# Shaping a nanobody against a Moraxella immunity protein

The surface we are covering is a patch of helices and the loop stretch beside them, a mix of aromatic and charged side chains. It belongs to a CDI immunity protein domain-containing protein from Moraxella, and our binder is a nanobody. All of this is in silico: structures and binding outcomes are predicted, not measured.

Target: MNTIFNNIDVLDKFSTAKLFFNLVYQDNYFLTVIDYLIDRHGFVSDDIGCVFPDPDSYYEEDHFDGVRFFIGGQELTVSDDEFKNLLYEACEKYNKIHPNYNFFGTEPD

Starting nanobody: QVKLEESGGGLVQAGGSLRLSCAASGRTSDLFGAGWFRQTPGKERELVAAIMMLGSSTHYADSVKGRFTISRDNAKSTVYLQMNSLKPEDTAVYYCAALDIIPREEYWGPGTQVTVSS

Folding the sequences together gives this model.
Amino acid sequence: MNTIFNNIDVLDKFSTAKLFFNLVYQDNYFLTVIDYLIDRHGFVSDDIGCVFPDPDSYYEEDHFDGVRFFIGGQELTVSDDEFKNLLYEACEKYNKIHPNYNFFGTEPD
Amino acid sequence: QVKLEESGGGLVQAGGSLRLSCAASGRTSDLFGAGWFRQTPGKERELVAAIMMLGSSTHYADSVKGRFTISRDNAKSTVYLQMNSLKPEDTAVYYCAALDIIPREEYWGPGTQVTVSS
């Protein structure tokens, strides 16, 4: 089926994040998830997700640095700059598949 | 902050061409995209063309497809709009805009007048 990131190298440092974007794209949630992540609102569905630290959380595991992607038992935490680059790359690849979509619009959602 | 300034507008006869330039200054390395909007008196601004700053993805309004081309030069922090086969209905103030989405920020130039005489 269609993917955002093609030919992900097994040695790719960002493979978990790229697979996350492929999974949400395949489930037809890509644009909704992008809107969540832009606002630093986590997204979790079944055993996949992208979550942000919460320094006010009661739970110590929420006190991490960066942004965390997970797929089942696989986990990747990236810096905020790496997250921004990954998200922007995902949006660009989405737009190549969907050239009529306008991220620049006044009312994208 | 990002500051945008357009140039290249003016008066041109129908069928002619113009090239608009949008020079960006300030923090430009993290922008998501840039584009051109236009506005005639009494109407809302409409998107004309957009380009993503990563990669080469572009978007055009149906009314300009095949006639206008958006491009960029990242080394000069400049976005261009090549306008060919101009029509009187292309007459408008053209605005350069830049977008960042983390956080969501929009930056606008002051605009440049394009007038296409019949």

Numbering is sequential along each chain, with no antibody scheme. Residues are the nanobody's unless I call them the target's. A script picks the replacements, and each trial builds on the running best, initially the starting design.

## 1. Asp30Gln + Gly55Asn

We compare Asp30Gln + Gly55Asn with the running best, and its predicted binding is far worse. Asp30 in CDR1 only grazes target Lys84 and Tyr88, while Gly55 in CDR2 brushes target Glu92. The variant has no reliable pose to inspect. Losing a charge near lysine or a flexible glycine could each matter.

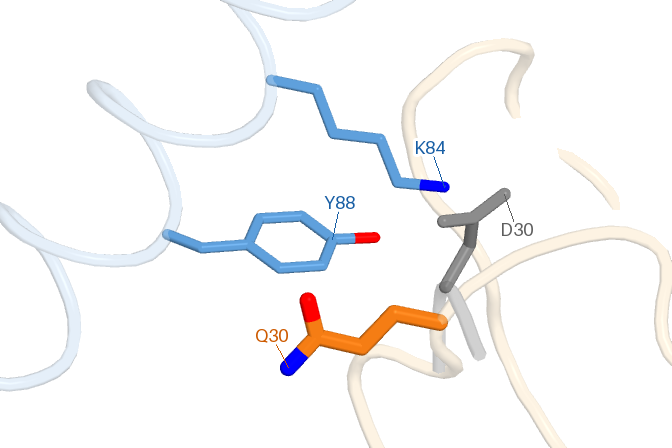
Asp30Gln beside target Lys84 and Tyr88, with the old side chain gray, the new one orange and target residues blue. Dashes in these pictures mark polar contacts in a single prediction; the discussion ignores those that don't recur across predictions.

## 2. Phe32Val + Leu54Lys

At a glance, Phe32Val + Leu54Lys seems to hurt predicted binding. Phe32 in CDR1 rests against target Tyr88, Cys91 and Phe103, and Leu54 in CDR2 against target Tyr88 and Glu89. The variant cannot be placed with confidence. Shrinking one greasy side chain and charging the other plausibly uncovers that tyrosine.

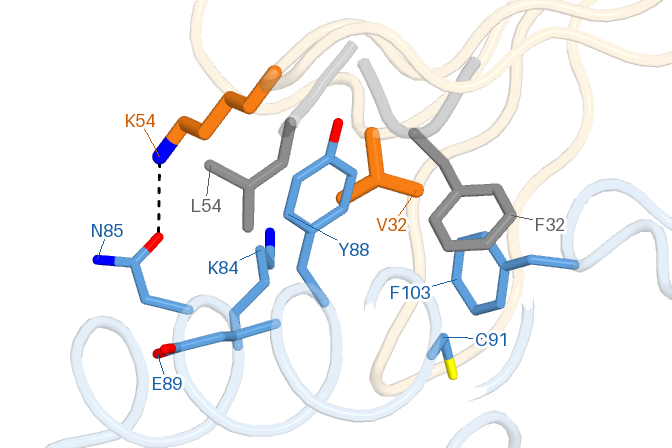
Phe32Val + Leu54Lys with target Tyr88, Glu89, Cys91 and Phe103.

## 3. Asp100Ser + Ile101Leu

Here we examine Asp100Ser + Ile101Leu, and predicted binding is enhanced. In CDR3, Ser100 gives up aspartate's salt bridge to target Lys84 but still hydrogen-bonds to target Tyr88. Leu101 keeps isoleucine's contacts with target Ile38 and Tyr88 and also reaches target Cys91. A better hydrophobic fit may outweigh the lost charge pair, though we cannot separate the replacements. Both carry forward.

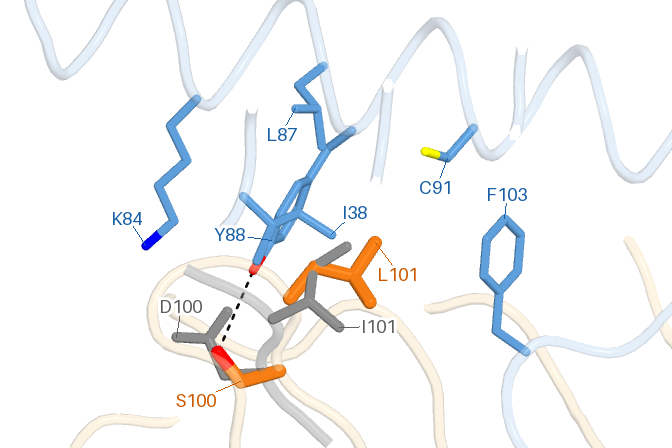
Asp100Ser + Ile101Leu with target Ile38, Lys84, Tyr88 and Cys91.

## 4. Ser29Thr + Leu99Ile

Looking at Ser29Thr + Leu99Ile, the predicted verdict is neutral. Position 29 in CDR1 skims target Lys84 either way, and Ile99 in CDR3 covers target Phe103 and Phe104 as leucine does. Similar chemistry seems to do a similar job, even though Ser100 loses its hydrogen bond. The running best stays.

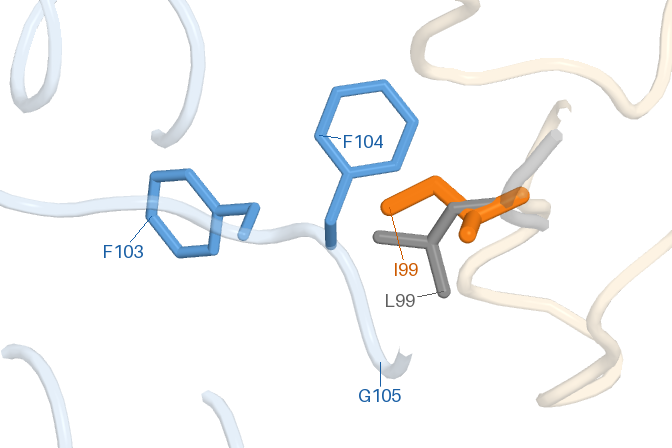
Leu99Ile beside target Phe103 and Phe104.

## 5. Ser100Asp + Glu105Lys

Versus the running best, Ser100Asp + Glu105Lys is predicted to be the weaker binder. Asp100 restores the salt bridge to target Lys84, and position 105 in CDR3 makes no lasting contact before or after. Nearby, Arg104 loses its salt bridge to target Asp35 and its contact with target Ile38. One recovered charge pair may not repay that disturbance.

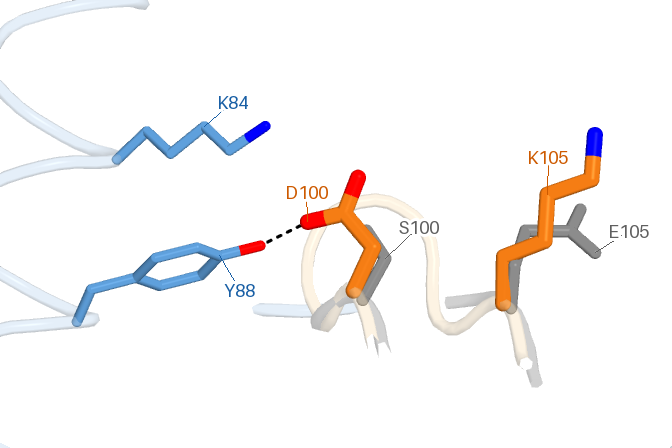
Ser100Asp + Glu105Lys with target Lys84 and Tyr88.

## 6. Ala98Trp + Ser100Tyr

Set against the running best, Ala98Trp + Ser100Tyr is predicted to bind worse. Trp98 in CDR3 hardly meets target Phe104, just like alanine, and Tyr100 drops serine's hydrogen bond to target Tyr88. Ile102 loses its backbone bond to that tyrosine, and Arg104 its salt bridge to target Asp39. Perhaps the added bulk displaces the loop.

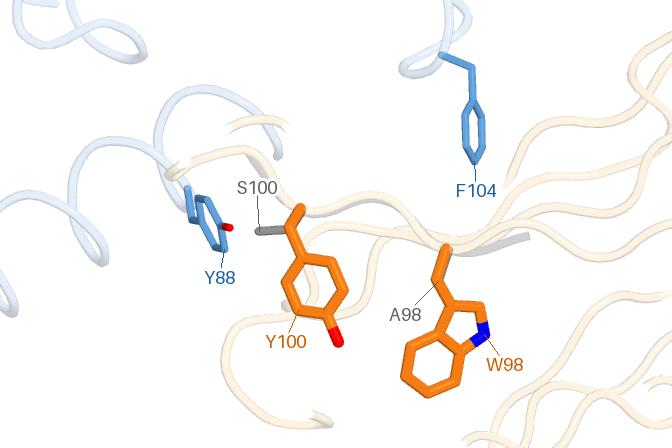
Ala98Trp + Ser100Tyr with target Tyr88 and Phe104.

## 7. Ala50Phe + Ser100Gly

A quick look at Ala50Phe + Ser100Gly suggests it hurts predicted binding. Position 50 in CDR2 lies against target Phe104 with either side chain. Gly100 has no hydroxyl for target Tyr88, and Arg104 again parts from target Asp39. Glycine may loosen CDR3, but this pair alone cannot show that.

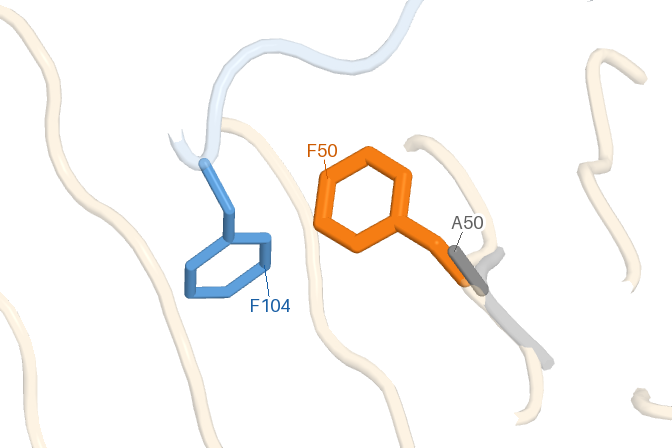
Ala50Phe beside target Phe104.

## 8. Gly35Tyr + Ser100Ile

Now we examine Gly35Tyr + Ser100Ile, and predicted binding is essentially unaffected. Tyr35 in CDR1 settles against target Phe104, which glycine scarcely reaches. Meanwhile, position 100 and the Ile102 backbone both lose hydrogen bonds to target Tyr88. New aromatic packing may offset those losses. We keep the running best.

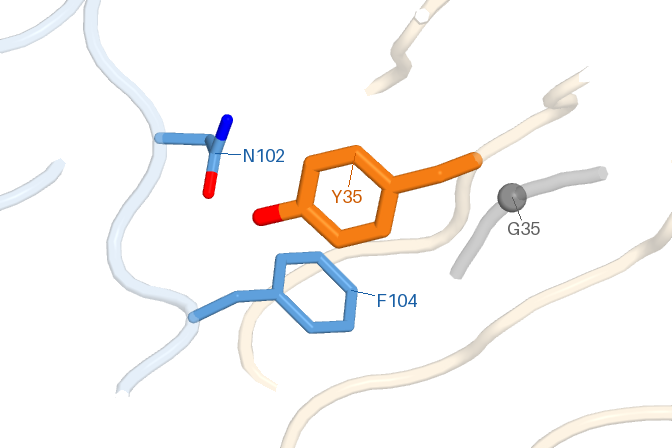
Gly35Tyr with target Asn102 and Phe104.

## 9. Ile102Ser + Glu106Tyr

For Ile102Ser + Glu106Tyr, the computed verdict is unfavorable. Ile102 in CDR3 nestles among target Phe83, Lys84, Leu87 and Tyr88, with backbone hydrogen bonds to the lysine and tyrosine. Small, polar serine gives up nearly all of this. Tyr106, further along the loop, gains packing with target Phe104 and Glu107, apparently too little to compensate.

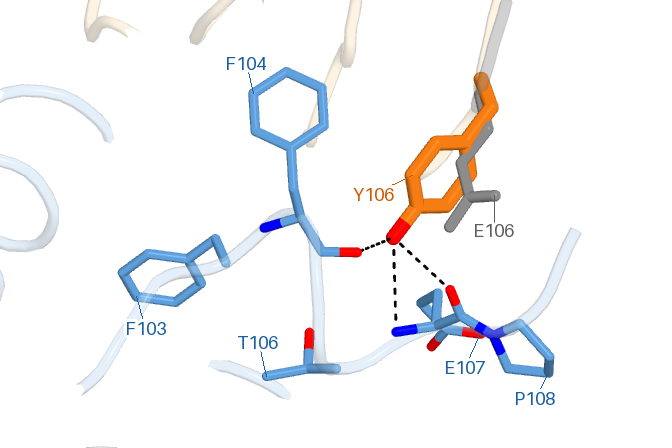
Glu106Tyr with target Phe104, Thr106 and Glu107.

## 10. Gly33Phe + Gly35Phe

Compared with the running best, Gly33Phe + Gly35Phe is predicted to be much the weaker binder. Both CDR1 glycines sit at the edge of target Phe104, and no dependable pose emerges once they are replaced. Since position 35 has already tolerated tyrosine, I suspect crowding from a ring at 33, or from both rings together.

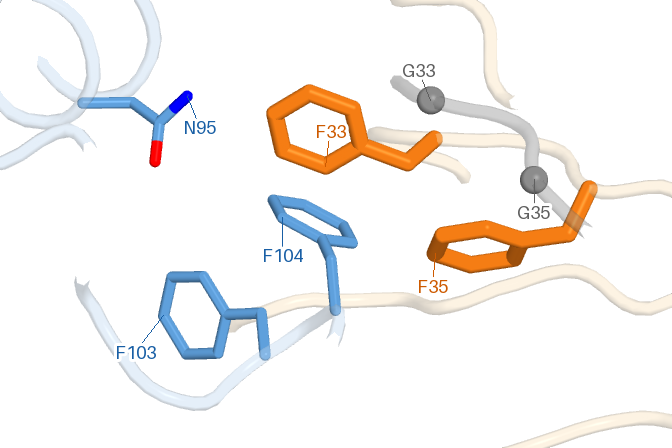
Gly33Phe + Gly35Phe with target Asn95, Phe103 and Phe104.

## 11. Leu31Gln + Phe32Leu

We weigh Leu31Gln + Phe32Leu against the running best, and its predicted binding is worse. Position 31 in CDR1 stays marginal to target Tyr88. Leu32 holds target Tyr88 and Phe103 but lacks phenylalanine's contacts with target Cys91 and Glu92, and Leu101 also leaves that cysteine. Thinner packing could explain this, without telling us which replacement causes it.

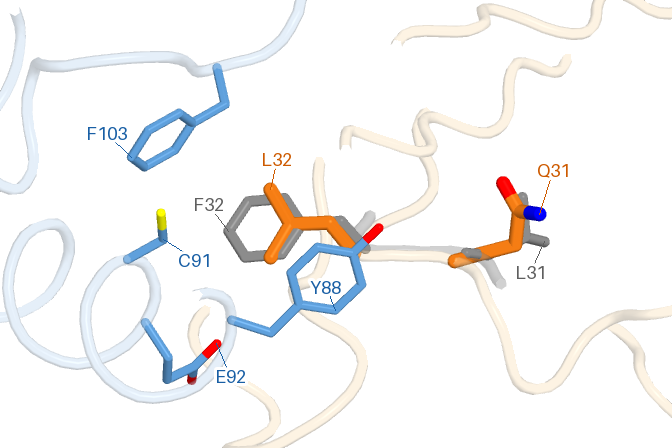
Leu31Gln + Phe32Leu with target Tyr88, Cys91, Glu92 and Phe103.

## 12. Phe32Leu + Gly33Leu

On a quick pass, Phe32Leu + Gly33Leu seems to help predicted binding. This time Leu32 keeps target Cys91 along with target Tyr88 and Phe103. Leu33 covers target Phe104, which glycine only brushes, and framework Leu47 joins in. Since Phe32Leu appears in opposite outcomes, its neighbors evidently matter, and filling the space beside that target ring is a plausible gain. Both replacements carry forward.

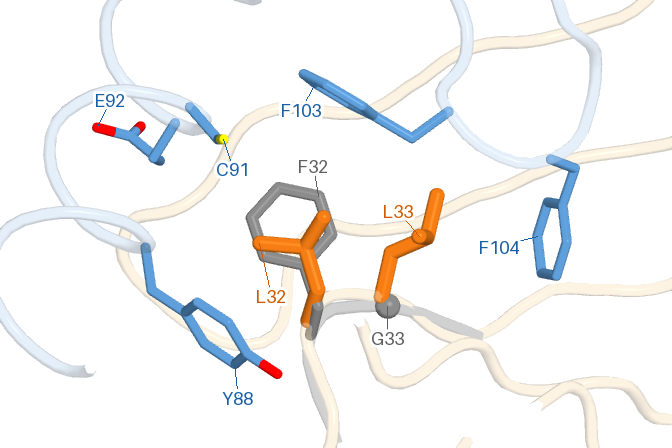
Phe32Leu + Gly33Leu with target Tyr88, Cys91, Phe103 and Phe104.

## 13. Leu101Phe + Arg104Asn

Here we consider Leu101Phe + Arg104Asn, and predicted binding is sharply diminished. Phe101 adds contacts with target Leu87 and Cys91 but loses the backbone hydrogen bond to target Tyr88. In CDR3, neutral Asn104 still touches target Ile38 but cannot replace arginine's salt bridge to target Asp39. The extra packing apparently fails to make up for these polar links.

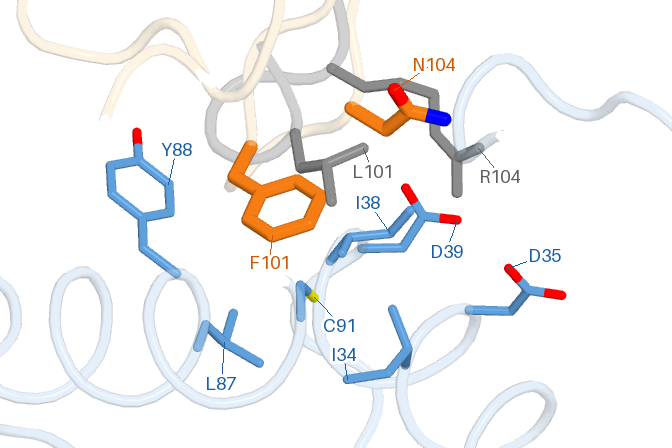
Leu101Phe + Arg104Asn with target Ile38, Asp39, Leu87, Tyr88 and Cys91.

## 14. Gly55Ala + Arg104Trp

Turning to Gly55Ala + Arg104Trp, the predicted verdict is strongly unfavorable. Ala55, like glycine, just skims target Glu92. Trp104 spreads over target Ile38, Thr106, Glu107 and Pro108, but the salt bridge to target Asp39 is gone. That acidic site likely wants a positive charge. However, Gly55 also changes in trial 1, so the glycine may matter too.

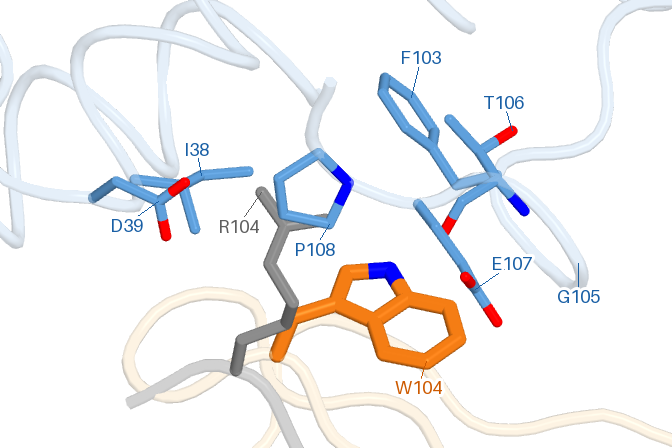
Arg104Trp with target Ile38, Asp39, Thr106, Glu107 and Pro108.

## 15. Leu101Ser + Ile102Val

Next to the running best, Leu101Ser + Ile102Val is predicted to be by far the weaker binder. The original pair covers target Ile38, Phe83, Lys84, Leu87 and Tyr88, and both backbones hydrogen-bond to the tyrosine. The variant yields no trustworthy pose. Shortening both side chains, and making one polar, probably leaves this largely hydrophobic patch underfilled.

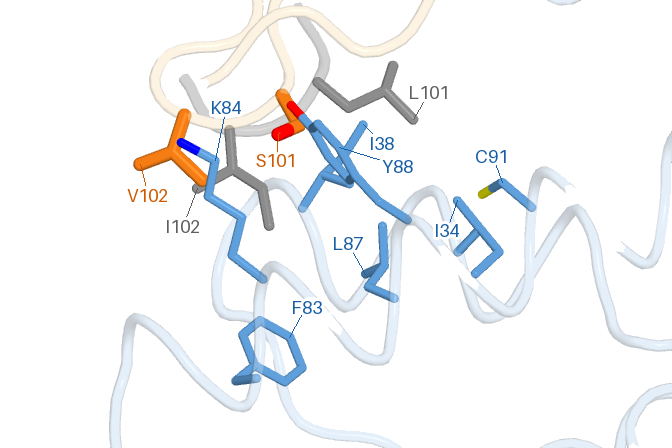
Leu101Ser + Ile102Val laid onto the earlier design's pose, with target Ile38, Phe83, Leu87 and Tyr88.

## 16. Met52Phe + Glu106Lys

We test Met52Phe + Glu106Lys against the running best, and its predicted binding is better. Phe52 in CDR2 keeps methionine's contacts with target Glu92, Asn95 and Phe103, though not Cys91. Neighboring Ser56 and Ser57 gain backbone hydrogen bonds to target Glu92, and Ser56 also bonds to target Lys96. Where glutamate hardly engages, Lys106 hydrogen-bonds to the backbone of target Phe104 and Glu107. A stiffer ring may steady CDR2, and lysine suits backbone carbonyls, so either could contribute. Both carry forward.

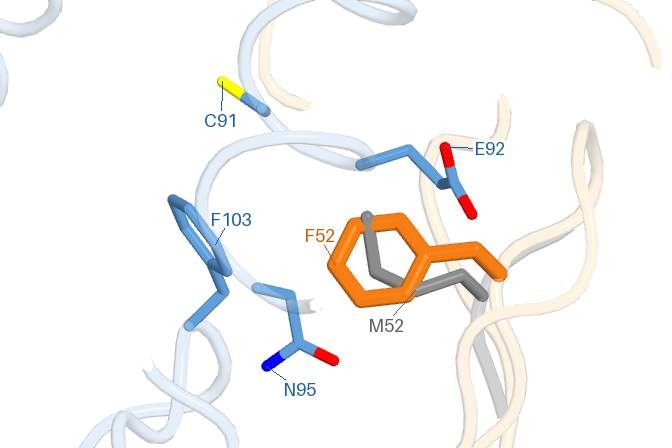
Met52Phe with target Cys91, Glu92, Asn95 and Phe103.

## 17. Ala50Phe + Thr58Ser

At first sight, Ala50Phe + Thr58Ser seems neutral for predicted binding. Phe50 reaches target Asn102 and Phe104, the latter now only grazed by alanine, but Leu47 loses that ring, so one contact may simply replace another. Ser58 in CDR2 gives up a faint touch on target Asn95. The running best stays. This outcome hints that Ser100Gly is the liability in trial 7, although the background differs.

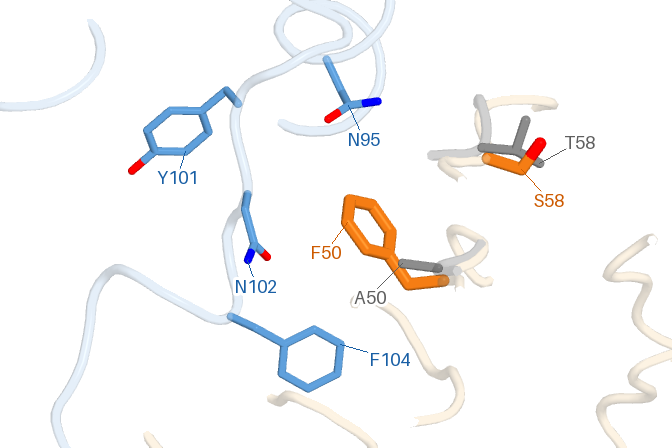
Ala50Phe + Thr58Ser with target Asn95, Asn102 and Phe104.

## What the predictions favor

The overall best comes from trial 16 and carries Phe32Leu + Gly33Leu + Met52Phe + Asp100Ser + Ile101Leu + Glu106Lys. It is predicted to bind far better than the start, with a confidently modelled interface.

Final nanobody: QVKLEESGGGLVQAGGSLRLSCAASGRTSDLLLAGWFRQTPGKERELVAAIFMLGSSTHYADSVKGRFTISRDNAKSTVYLQMNSLKPEDTAVYYCAALSLIPREKYWGPGTQVTVSS

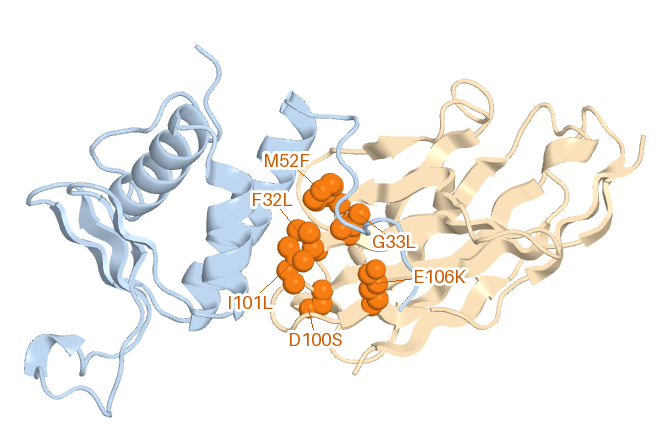
The final complex, with the target pale blue, the nanobody pale orange and side chains that differ from the start as orange spheres.

Remember that every trial changes a pair, so single-position preferences are inferences. The predictions favor hydrophobic cover for the target's aromatic rings. Leu32, Leu54, Leu101 and Ile102 surround target Tyr88, with the last two also supplying backbone hydrogen bonds. Leu33, Leu99 and framework Phe37 and Leu47 enclose target Phe104, while Phe52 lies against target Phe103.

Around that core, they favor complementary polar groups: Arg104 for target Asp35 and Asp39, Lys106 for the target's loop backbone, Asp30 for target Lys84, and serines at 56 and 57 near target Glu92. Serine suits position 100, although its hydrogen bond appears dispensable.

They argue against shrinking 101 and 102, removing the charge at 104, placing rings at both 33 and 35 and, more tentatively, replacing Gly55. Above all, avoid bulk that adds packing at the expense of salt bridges and backbone hydrogen bonds.